Side-chain swaps in a nanobody against the Streptococcus arginine repressor

The target is the arginine repressor of Streptococcus: MRHSNADKDQRQALIRALIQGQPVRGQKEIRDYLEAQGILATQATVSRDLKEMGVLKGPDAAYQFQASAKKSPILELAVQNQMISLRVVPGQALLLKREIWARFSKDLFSILSDDDTVLLILKKGVEPSLLKHSLEKW

The starting binder is a nanobody (VHH): ELQLVESGGGLVQAGGSLTVSCAASGFLLIFVLDHWSRQAPGKERELVATIFDGDLTNYADTVKGRFTISRDNAKNTLYLQMNSLKPEDTAMYYCARLFLGPGPDDYWGQGTQVTVSG

Here is the predicted structure of the unmutated complex.
């Protein structure tokens, strides 16, 4: 099976759920949790996941998410029916479009961009508020 | 406005059963992960159950065989059926929804109290 972003996203979501749902003090607990769900991951893979997720051990030796500052390129967001329109820092819309597609492609009928705008067209039945929530926190 | 609202908590005798619910505003997507966690006063929080992609479930050892997590996509509602309840199950129960991909887009409810009298 070809490794994909969806497989990595699933693994990292499970790790996030575990760490946020209870104190986790070792990678063995993470690997056991993943294995119980049919996901075999090496210590190196879990270490890479934790680094990518910004996870470090806190003062109580339990894994915690590291606070980070980031600037969203999204300047404005508007929702109309099954469409979400984003005004974006000029020149950053293409990258944002690619990031959004990687995250939400199963929810989208189409996504378009120009220099400073990204237009999301959602699949029928997809609730716009779900994507709006994520985009507001981008 | 995405909201998670838990309900169905209450007082129940040991050995009894209770179902708690979590109503979500928004579309239930196959690639989201929902979970129930609990915390009793003075204790660390515990991840109780997860449901991924609508059908892949996992349970804490402390509740396996007694609790069942499920999701009704038509009602956009997550459930936790709790059977054979014990006083140790007494806790505030929280639901959460996690999005796949980069970023920590966790959304949590405010909790529902379950109290099991022995």

The site centers on a target helix bearing Arg16, Ala17, Gln20 and Gly21, together with the following loop and the nearby Tyr33 and Gln37. The nanobody meets this surface with its framework and its three binding loops, CDR1 to CDR3, and also reaches target Leu130 and His133. Residues are numbered sequentially along each chain, not by an antibody scheme.

All structures and effects on binding described here are computed predictions, and none has been measured in a laboratory. Each mutant is made from and compared with the parent, the best design up to that point.

(1) Phenylalanine in place of Leu98, in CDR3, is predicted to diminish binding. The leucine rests against target Arg16 and Ala17. A bulkier ring may fit poorly so close to the helix, but the mutant cannot be placed with confidence, so this remains a guess. Leu98 stays.

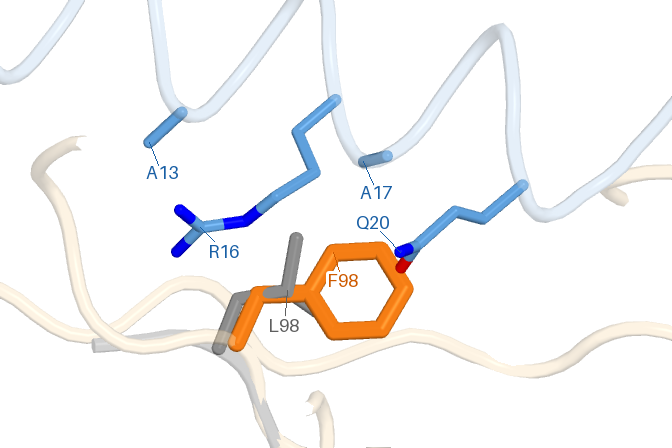
Phenylalanine (orange) in place of Leu98 (gray), with target Ala13, Arg16, Ala17 and Gln20 in blue. Throughout, dashed lines are the polar contacts of just the one model drawn; the text goes by what most predictions agree on, which may be fewer bonds.

(2) With glutamate in place of Pro102, also in CDR3, computed binding goes down. The proline only grazes target Arg103. An acid might be expected to pair with that arginine, but the mutant's position is too uncertain to show such a pair or explain the loss. The proline is kept.

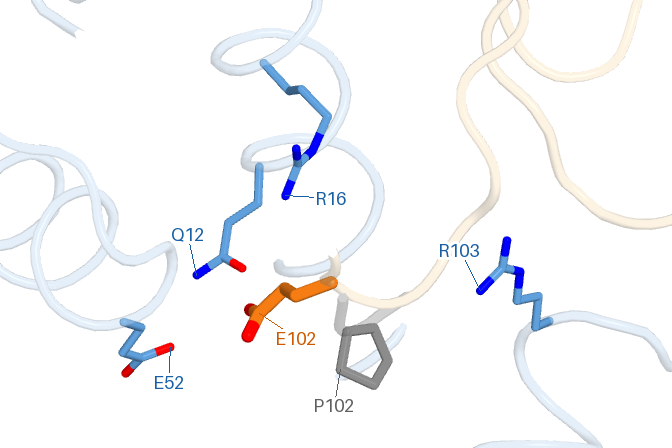
Glutamate in place of Pro102, with target Gln12, Arg16, Glu52 and Arg103.

(3) Isoleucine in place of Asp105, in CDR3, brings a large predicted gain. The aspartate brushes target Ser134 and Lys137, whereas the isoleucine has no consistent partner in this mutant. The nanobody shifts, bringing framework Ser37 against target Gly21, while binder Leu98, Leu100 and Tyr107 leave target Ala17, Asp9 and His133, respectively. The contacts alone do not explain the gain, though removing the charge may let the loop settle differently. This mutant becomes the parent.

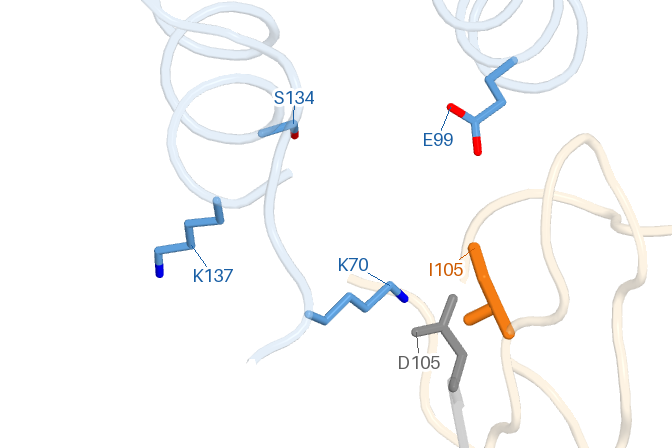
Isoleucine in place of Asp105, with target Lys70, Glu99, Ser134 and Lys137.

(4) Tyrosine in place of Asn58, in CDR2, is predicted to boost binding greatly. The asparagine lies against target Gln37 alone. The tyrosine keeps that contact, extends to target Gln10 and Leu14, and hydrogen-bonds to Gln10. Its ring and hydroxyl plausibly suit a patch that mixes a hydrophobic side chain with amides. As the nanobody resettles, its Leu33 trades target Leu14 for Arg16, and its Leu47 and Phe52 gain target Ala17 and Asp9, respectively. The new parent carries both Tyr58 and Ile105.

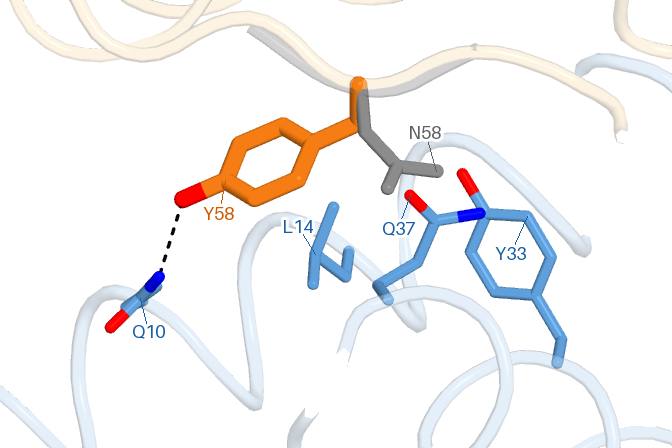
Tyrosine in place of Asn58, with target Gln10, Leu14, Tyr33 and Gln37.

(5) The mutant with leucine in place of Pro104, in CDR3, ranks far lower. The proline sits against target Arg16, and the leucine touches both Arg16 and Ala13. The nanobody moves, however, so that its Phe27 meets target His133 and its Lys64 loses a hydrogen bond to the backbone of target Ala36. Proline restricts the backbone and may hold a loop shape worth more than the added contact. Pro104 is retained.

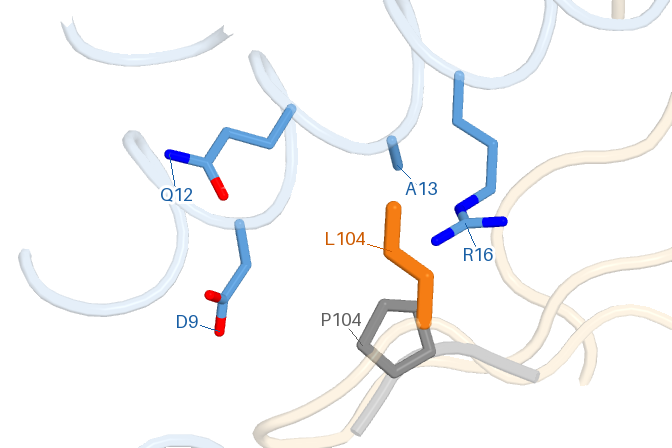
Leucine in place of Pro104, with target Asp9, Gln12, Ala13 and Arg16.

(6) Threonine in place of Leu28, in CDR1, leaves computed binding about the same. Neither residue makes lasting contact with the target, which probably explains why a smaller, more polar side chain matters so little. The swap is not carried forward.

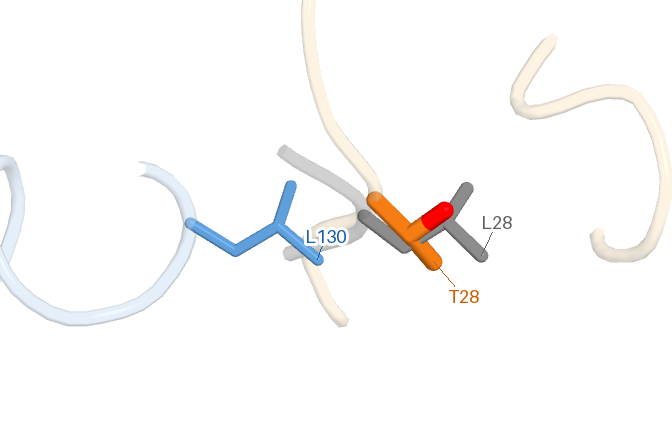
Threonine in place of Leu28, with target Leu130.

(7) With leucine in place of Val32, in CDR1, the mutant ranks about level with the parent. The valine has no regular partner, and the longer leucine only just reaches target Ala102. So faint a touch seems to bury too little surface to count. The parent stands.

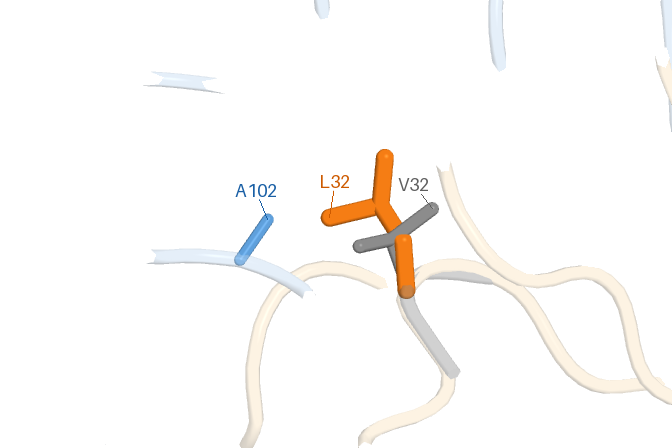
Leucine in place of Val32, with target Ala102.

(8) Arginine in place of Tyr59, in CDR2, gives a predicted loss. The tyrosine's backbone hydrogen-bonds to target Gln37, while the arginine holds no stable contact. The nanobody shifts, and the bond from its Lys64 to target Ala36 also disappears. A new backbone hydrogen bond from binder Gly103 to target Arg103, and contact between binder Ile105 and target Ser134, apparently fail to compensate. The tyrosine, which is kept, may help by positioning the backbone.

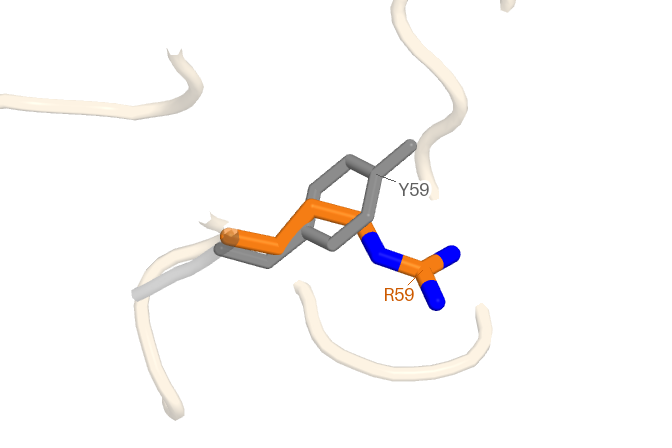
Arginine in place of Tyr59, with no target residue close enough to be drawn.

(9) Leucine in place of Phe52, in CDR2, makes little difference to predicted binding. The ring covers target Asp9, Gln10 and Ala13, whereas the leucine covers Gln10, Ala13 and Leu14. An accompanying shift brings binder Phe27 onto target Leu130. Either hydrophobic side chain seems adequate on this stretch of helix, suggesting that aromaticity is not essential. Phe52 remains.

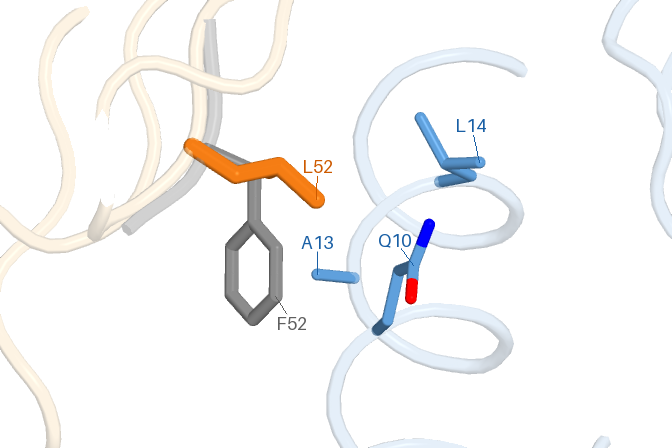
Leucine in place of Phe52, with target Gln10, Ala13 and Leu14.

(10) With glycine in place of Leu33, in CDR1, computed binding goes down sharply. The leucine spans target Ala13, Arg16 and Ala17, and glycine, lacking a side chain, keeps none of these contacts. In the rearranged complex, binder Phe52 and Tyr58 no longer pack against target Gln10, although binder Ser37, Phe52 and Leu98 find other contacts along the helix. The likely cost is the loss of nonpolar cover over the two alanines. The swap is discarded.

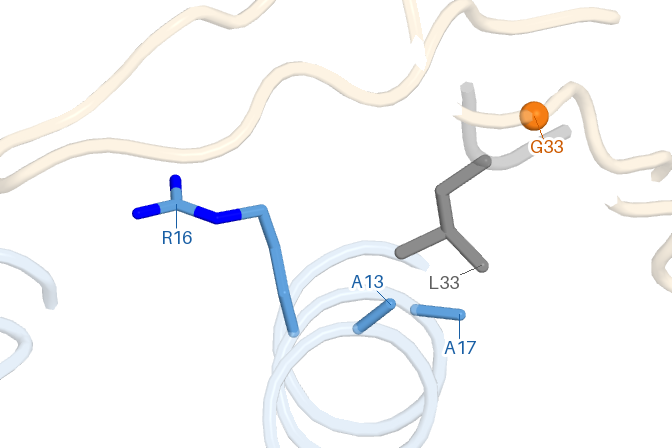
Glycine in place of Leu33, with target Ala13, Arg16 and Ala17.

(11) Alanine in place of Gly101, in CDR3, is predicted to be roughly neutral. A glancing contact with target Glu99 gives way to an equally light one with target Arg103, and a shift takes binder Leu33 off target Ala17. The loop appears to accept a methyl group without profiting from it, and the parent is unchanged.

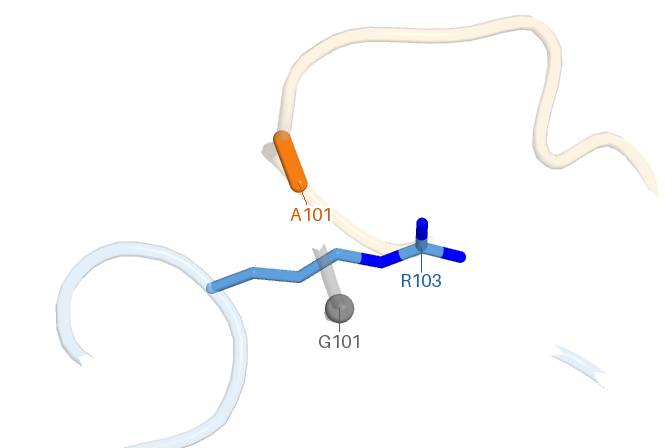
Alanine in place of Gly101, with target Arg103.

(12) Phenylalanine in place of Leu33, in CDR1, produces a large predicted loss. Of the leucine's target partners, Ala13, Arg16 and Ala17, the ring keeps only Ala13. The nanobody moves, its Phe52 leaving target Asp9 and its Leu29 meeting target Leu130. Taken with the glycine mutant, this suggests a need for the right size and shape: glycine leaves a gap, while a broad, rigid ring cannot nestle against the helix. Leu33 stays.

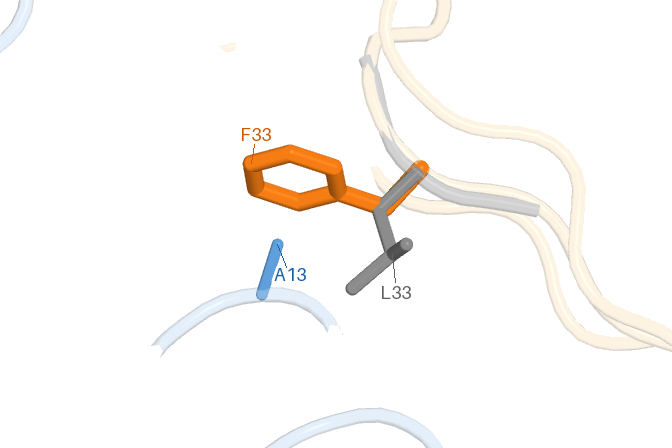
Phenylalanine in place of Leu33, with target Ala13.

(13) The mutant with asparagine in place of Gly101 ranks about the same as the parent. The nanobody shifts, and the asparagine skims target Arg103 where the glycine skimmed target Glu99. An amide can form hydrogen bonds, but this one finds none with the target, which may be why it adds nothing. It is not adopted.

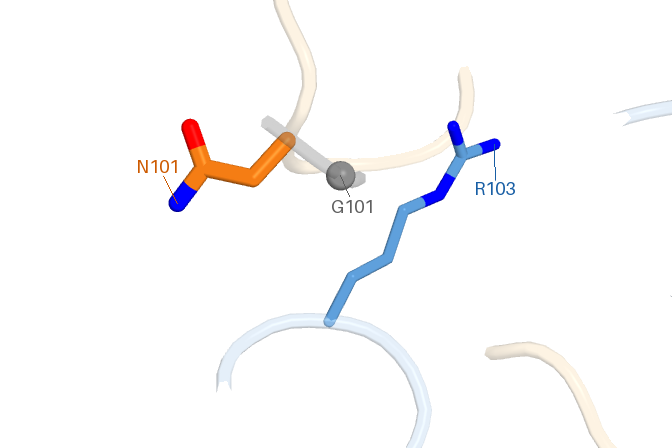
Asparagine in place of Gly101, with target Arg103.

(14) With tyrosine in place of Gly101, computed binding holds roughly steady. Unlike the glycine, which hardly reaches target Glu99, the tyrosine lies against target Arg103, as aromatic rings often do with arginine. The nanobody's movement also brings its Leu29 onto target Leu130. The contacts do not reveal why this extra packing earns nothing. Gly101 is retained.

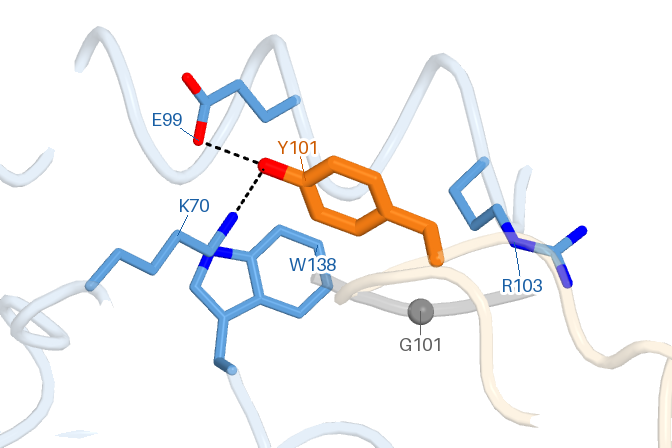
Tyrosine in place of Gly101, with target Lys70, Glu99, Arg103 and Trp138.

(15) Leucine in place of Pro102, in CDR3, yields no clear predicted gain or loss. In this parent the proline lightly touches target Ser68, Leu95 and Glu99, and the leucine exchanges these for firmer contact with Leu95. Since glutamate ranks lower here, the position may prefer a nonpolar residue to an acid, although the two swaps have different parents. Pro102 stays.

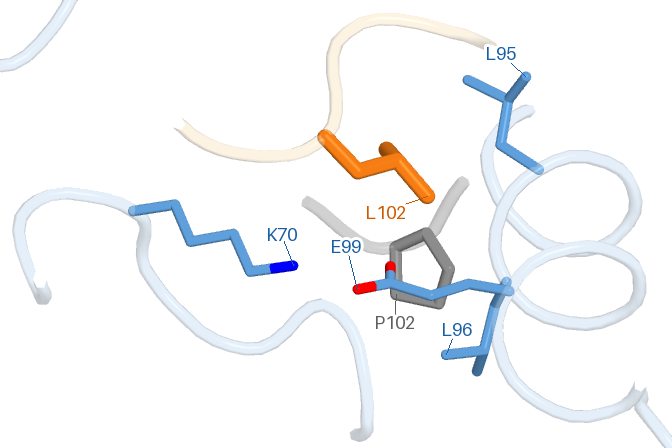
Leucine in place of Pro102, with target Lys70, Leu95, Leu96 and Glu99.

The best design overall is mutant 4, with tyrosine in place of Asn58 and isoleucine in place of Asp105. It ranks far higher than the starting nanobody, and its interface is predicted with moderate confidence.

Its sequence is: ELQLVESGGGLVQAGGSLTVSCAASGFLLIFVLDHWSRQAPGKERELVATIFDGDLTYYADTVKGRFTISRDNAKNTLYLQMNSLKPEDTAMYYCARLFLGPGPIDYWGQGTQVTVSG

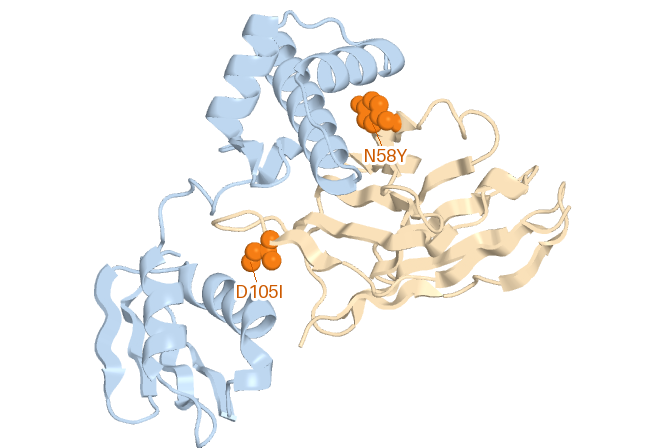
The whole final complex, with the target pale blue, the binder pale orange, and binder Tyr58 and Ile105 as orange spheres.

The predictions favor a binder that fits closely along the target from Asp9 to Gly21. At binder position 33 they favor a medium-sized aliphatic side chain, leucine, over target Ala13, Arg16 and Ala17. At 58 they favor a tyrosine that links target Gln10 and Leu14 with Gln37, while at 52 either phenylalanine or leucine serves. In CDR3 they favor proline at 104, against target Arg16, and isoleucine over aspartate at 105, which in the final complex rests on target Arg103.

Other modelled contacts are untested by any swap. Binder Leu47 lies among target Ala17, Leu18, Gly21, Gln22 and Tyr33, binder Glu44 forms a salt bridge with target Arg25, and binder His35, Asp106 and Trp108 surround target Gln20.

The predictions argue against glycine or phenylalanine at binder position 33 and leucine at 104, and less strongly against arginine at 59, phenylalanine at 98 and glutamate at 102. Positions 28, 32 and 101 tolerate the swaps tried without a predicted gain, so preserving the fit on the central helix appears to matter more than adding contacts around it.